Fitting an antibody Fv to an ASCH domain

The surface covered by the starting antibody joins a helix near the target's C-terminus to neighbouring strands, loops and the N-terminus, mixing exposed hydrophobic side chains with charged ones. The target is an ASCH domain-containing protein from Actinomycetes. Every structure and effect described here comes from prediction, with no binding measured.

Target sequence: MKALTIRQPWADAIAHQTKRLENRTWKTNYRGLVLIHAAAAPDRTAIVYGPRPDTRSAVIATARISDCHYSDDGRCCGPWGDENVYHWTLTDVSTLPEPVPCKGRLGLWTPAADIVTAVLEQEREAVR

Starting Fv: VH: EVQLQQSGAELVRPGASVKLSCTASGFSITDLDIHWVKQRPEQGLEWIGRIDPRYDDTRYAPKFQDKATITADTSSNTAYLQLSSLTSEDTAVYYCTRTLAINIDALGYWGQGTTLTVSS VL: DIQMTQTTSSLSASLGDRVTISCRASQDIDKDLNWYQQKPDGTVKLLIYYSFFLNSGVPSRFSGSGSGTDYSLTISNLEQEDIATYFCQQSDSTHWTFGGGTKLEIK

Binder residues are marked HC (heavy chain) or LC (light chain) and numbered sequentially along each chain; unmarked residues belong to the target. Initially, HC D105 pairs with R64, HC R54 with D92 and LC D30 with K2, while LC Y49, Y50 and F53 cover L120. Each mutant is compared with the working design, the best so far.

1. LC S91N, in CDR-L3, gives a far better predicted binder. Neither serine nor asparagine holds a steady target contact, so the effect is presumably indirect. Elsewhere, HC T30 and D31 gain backbone hydrogen bonds with R128 and HC L32 settles against V127, although HC N103 loses its bond to E123. This becomes the working design.

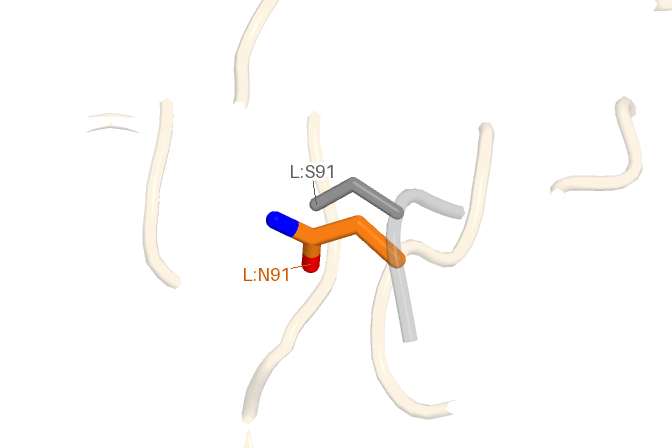
LC S91N, with no target residue near enough to draw; close-ups show old side chains gray, new ones orange and target residues blue. In every panel, a dashed line is a polar contact in that particular model; some don't hold up in repeat predictions, and the text doesn't count them.

2. HC Y55N, in CDR-H2, weakens the modelled interaction. Tyrosine only grazes T91, and asparagine has no lasting partner. The new CDR-H1 contacts with V127 and R128 disappear, and HC R59 approaches the like-charged R31. The ring may help position the neighbouring loops, and it stays.

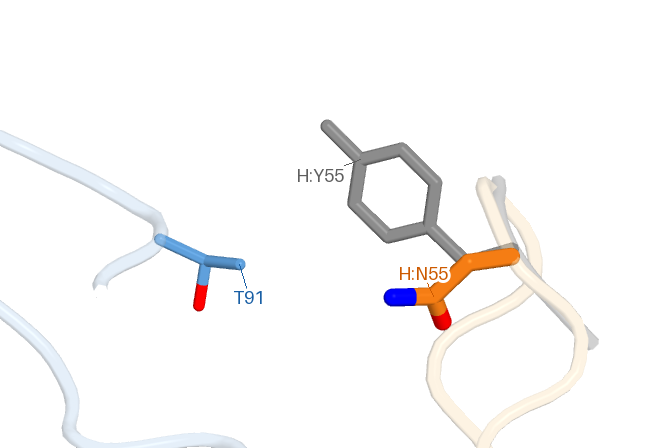
HC Y55N with target T91.

3. HC I102L in CDR-H3, with LC F53I in CDR-L2, is predicted to bind more tightly. Leucine gives up S94 but keeps isoleucine's backbone bonds to R64 and A126 and its packing on D92 and A126 through R128. LC I53 retains only T117 from the ring's broad contact with the helix. Meanwhile HC D31 reaches V127, HC A101 reaches R124 and HC N103 reaches L33. The credit cannot be divided, and both swaps carry forward.

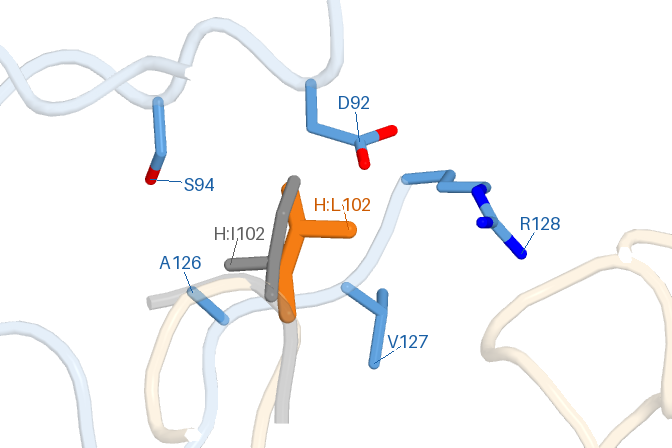
HC I102L with target D92, S94, A126, V127 and R128.

4. HC D52K with HC R54N, both in CDR-H2, leaves predicted binding about the same. Lysine trades aspartate's salt bridge to R128 for one to D92, but sits near the positive R64. Asparagine loses arginine's bridge to D92 and also its uncomfortable proximity to R128. HC Y55 gains hydrogen bonds to D92 as HC D33 loses its bridge to R128. Gains and losses seem to cancel, and neither swap is kept.

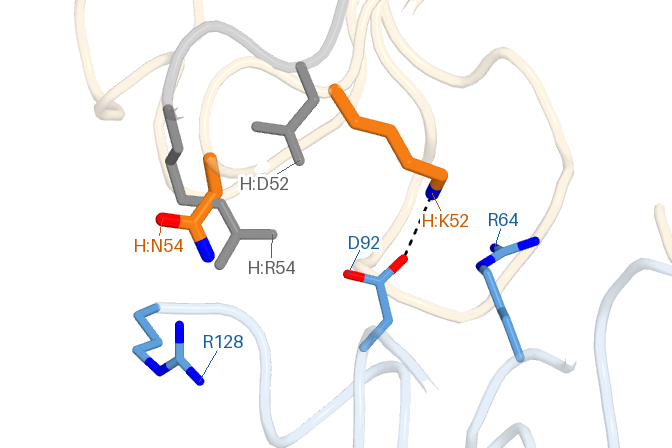
HC D52K and R54N with target R64, D92 and R128.

5. HC L102I with LC D32Y, in CDR-L1, makes no appreciable difference to the modelled interaction. The restored isoleucine keeps leucine's contacts except V127. Tyrosine preserves aspartate's hydrogen bond to the M1 backbone and adds packing there, but the salt bridge from LC D30 to K2 goes. The working design stands.

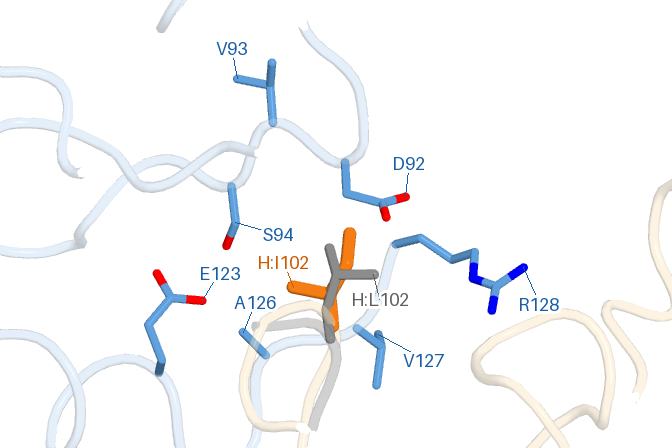
HC L102I with target D92, S94 and A126 through R128.

6. HC D33E in CDR-H1, with HC L102F, makes a poorer predicted binder. Glutamate loses aspartate's salt bridge to R128. Phenylalanine touches only D92, surrendering leucine's backbone bonds and its packing on the target's C-terminal tail. Either swap could be responsible, and both are dropped.

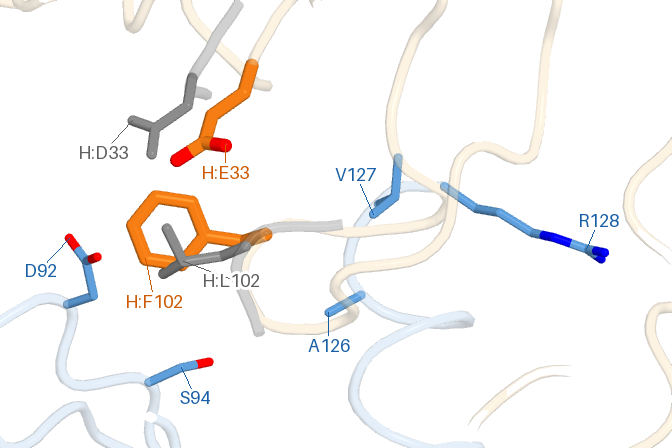
HC D33E and L102F with target D92, S94 and A126 through R128.

7. HC D33E alone is predicted to bind more weakly. The charge is unchanged, but the longer side chain lies near the negative D92 instead of pairing with R128. HC D52 also loses its bridge to R128, and HC D31 leaves the tail. One extra methylene apparently misplaces the charge, so aspartate remains.

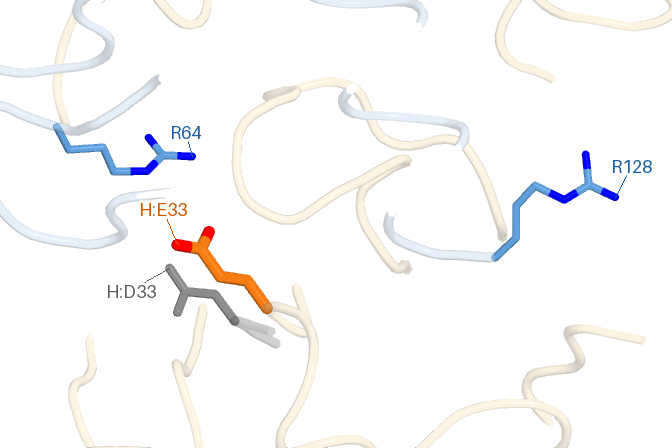
HC D33E with target R64 and R128.

8. HC L32F with HC D33S, both in CDR-H1, is about as good a predicted binder as the working design. Phenylalanine rests on V127 as leucine does. Serine has no stable contact, and the bridges from HC positions 33 and 52 to R128 vanish, while HC Y55 gains contacts with T91 and D92. Those bridges thus seem replaceable, and a misplaced acid may cost more than an absent one. Neither swap is adopted.

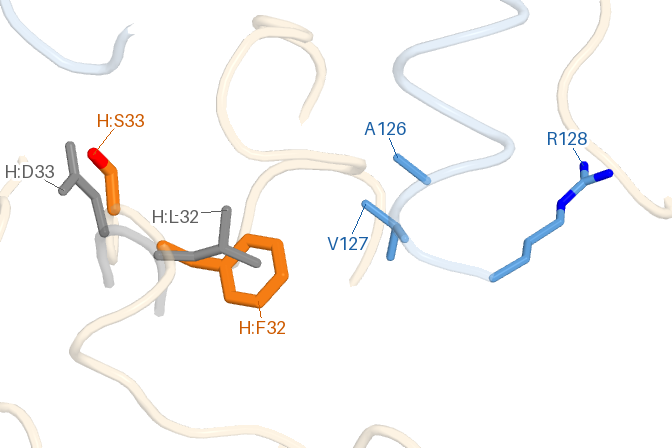
HC L32F and D33S with target A126, V127 and R128.

9. With HC D31S in CDR-H1 and HC I104L in CDR-H3, predicted binding is essentially unchanged. Serine keeps the packing on V127 and the bond to R128, which joins two backbones and needs no carboxylate. Leucine keeps R124 but loses isoleucine's contacts with L120 and E123. The pair is set aside.

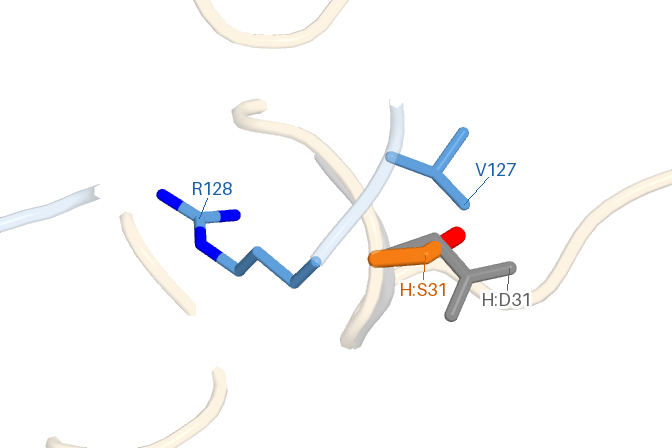
HC D31S with target V127 and R128.

10. LC N55D in CDR-L2, with LC D92Y in CDR-L3, strengthens the modelled interaction. Asparagine has no regular partner, whereas aspartate forms a salt bridge with R124. At LC position 92, an acid that merely brushes M1 becomes a ring lying against K2 and Y30, and nearby LC D32 gains packing on M1. Both changes are chemically plausible contributors, though neither is tested alone. Both join the working design.

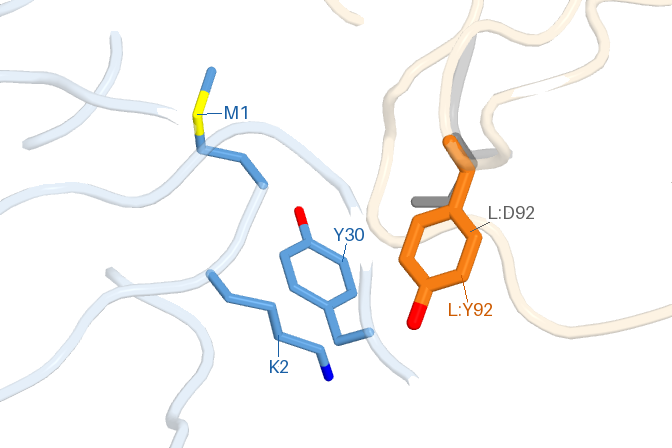
LC D92Y with target M1, K2 and Y30.

11. HC D105I, in CDR-H3, yields a poorer predicted binder. Aspartate lies against L33 and forms a salt bridge with R64; isoleucine hardly reaches R64 and cannot answer its charge. The backbone bond from HC L102 to R64 also breaks, as does the bridge from LC D30 to K2. The acid probably anchors the loop, and it is retained.

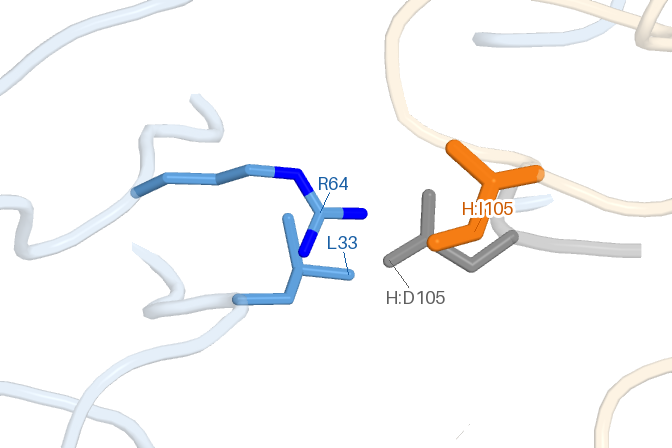
HC D105I with target L33 and R64.

12. HC L100M with HC A101T, both in CDR-H3, is predicted to bind far more weakly. Methionine presses on R124, which leucine only skims, and threonine moves from alanine's place on R124 to V127. HC D31 and L32 lose their hold on the tail. The longer or bulkier side chains may crowd out CDR-H1, and both are discarded.

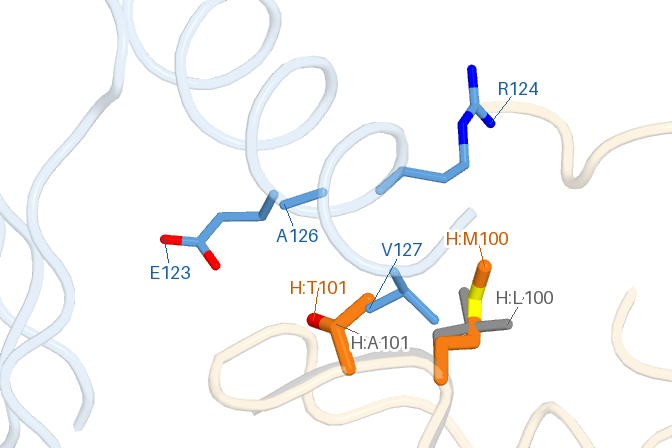
HC L100M and A101T with target E123, R124, A126 and V127.

13. With HC T30V in CDR-H1 and HC L102F, the modelled interaction gets weaker. Valine loses threonine's marginal contact with R128. Phenylalanine keeps the backbone bond to R64 and touches D92, S94 and R128, but again loses A126 and V127, and HC D31 and L32 release the tail. The ring may fit this site poorly, although it is never tried alone. Neither swap is kept.

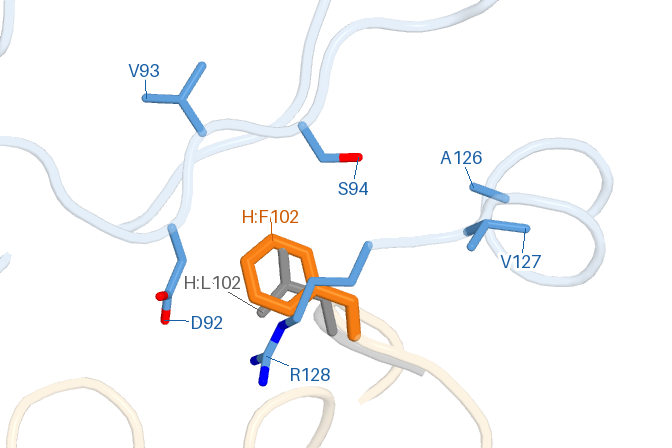
HC L102F with target D92, S94 and A126 through R128.

14. HC L102Q with LC Y50F, in CDR-L2, gives a far poorer predicted binder. The binding pose shifts. Glutamine hydrogen-bonds to the D92 backbone but abandons A126 through R128, and HC D31 and L32 lose the tail too. Phenylalanine preserves tyrosine's packing on M1, V116 and L120. Suspicion therefore falls on the polar glutamine, though the missing hydroxyl cannot be excluded. The working design is unchanged.

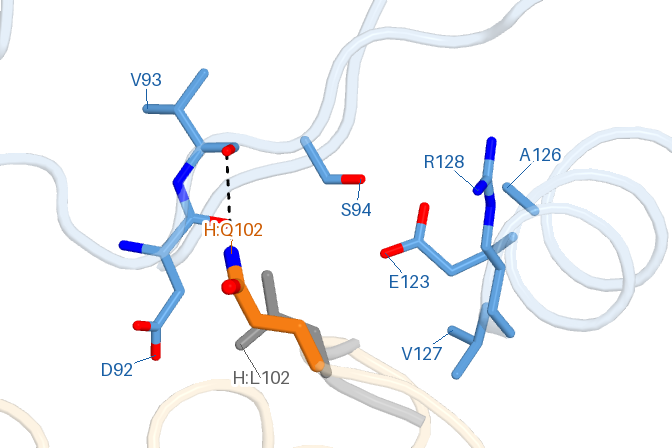
HC L102Q with target D92, S94 and A126 through R128.

15. HC L100W is predicted to bind far more weakly. Tryptophan packs against R124 where leucine makes only glancing contact, yet HC D31 and L32 again let go of the tail, and HC D52 approaches the like-charged D92. As with methionine, added contact here seems to disturb a more valuable arrangement nearby. Leucine stays.

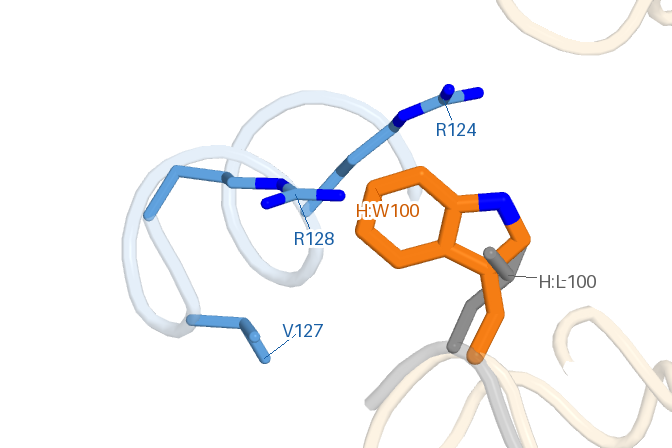
HC L100W with target R124, V127 and R128.

The best design overall is mutant 10, which carries HC I102L and LC F53I, N55D, S91N and D92Y. It is a far better predicted binder than the starting Fv, and its interface is modelled with confidence.

Final Fv: VH: EVQLQQSGAELVRPGASVKLSCTASGFSITDLDIHWVKQRPEQGLEWIGRIDPRYDDTRYAPKFQDKATITADTSSNTAYLQLSSLTSEDTAVYYCTRTLALNIDALGYWGQGTTLTVSS VL: DIQMTQTTSSLSASLGDRVTISCRASQDIDKDLNWYQQKPDGTVKLLIYYSFILDSGVPSRFSGSGSGTDYSLTISNLEQEDIATYFCQQNYSTHWTFGGGTKLEIK

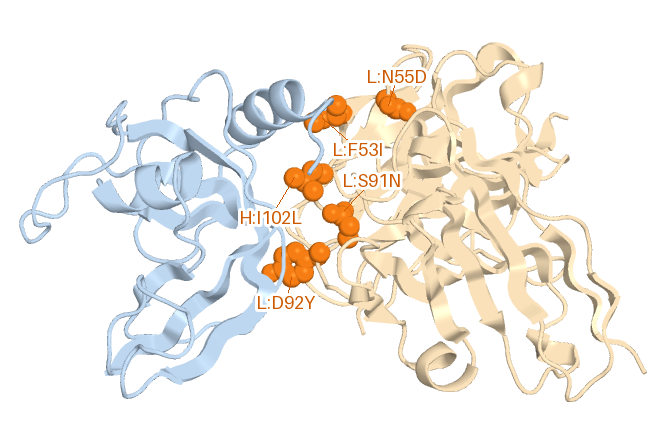
The final complex, with the target pale blue, the binder pale orange and side chains that differ from the start as orange spheres.

The predictions favor a binder that holds the target's C-terminal tail while staying anchored at R64. For the tail, this means leucine or isoleucine at HC 102, a hydrophobic side chain at HC 32 against V127, and backbone bonds to A126 and R128. For R64, it means aspartate at HC 105, supported by hydrogen bonding from HC N103. The acids at HC 33 and 52 suit R128 but appear replaceable alongside other changes.

On the light chain, the models favor aromatic cover for V116 and L120 from LC 49 and 50, and the combination of an acid at LC 55 facing R124 with a ring at LC 92 against K2 and Y30. Asparagine at LC 91 and tyrosine at HC 55 are preferred despite having little or no direct contact. The predictions argue against glutamate at HC 33, a hydrophobic replacement for HC D105 and tryptophan at HC 100. On the weaker evidence of paired swaps, they also disfavor HC M100 with T101, and phenylalanine or glutamine at HC 102.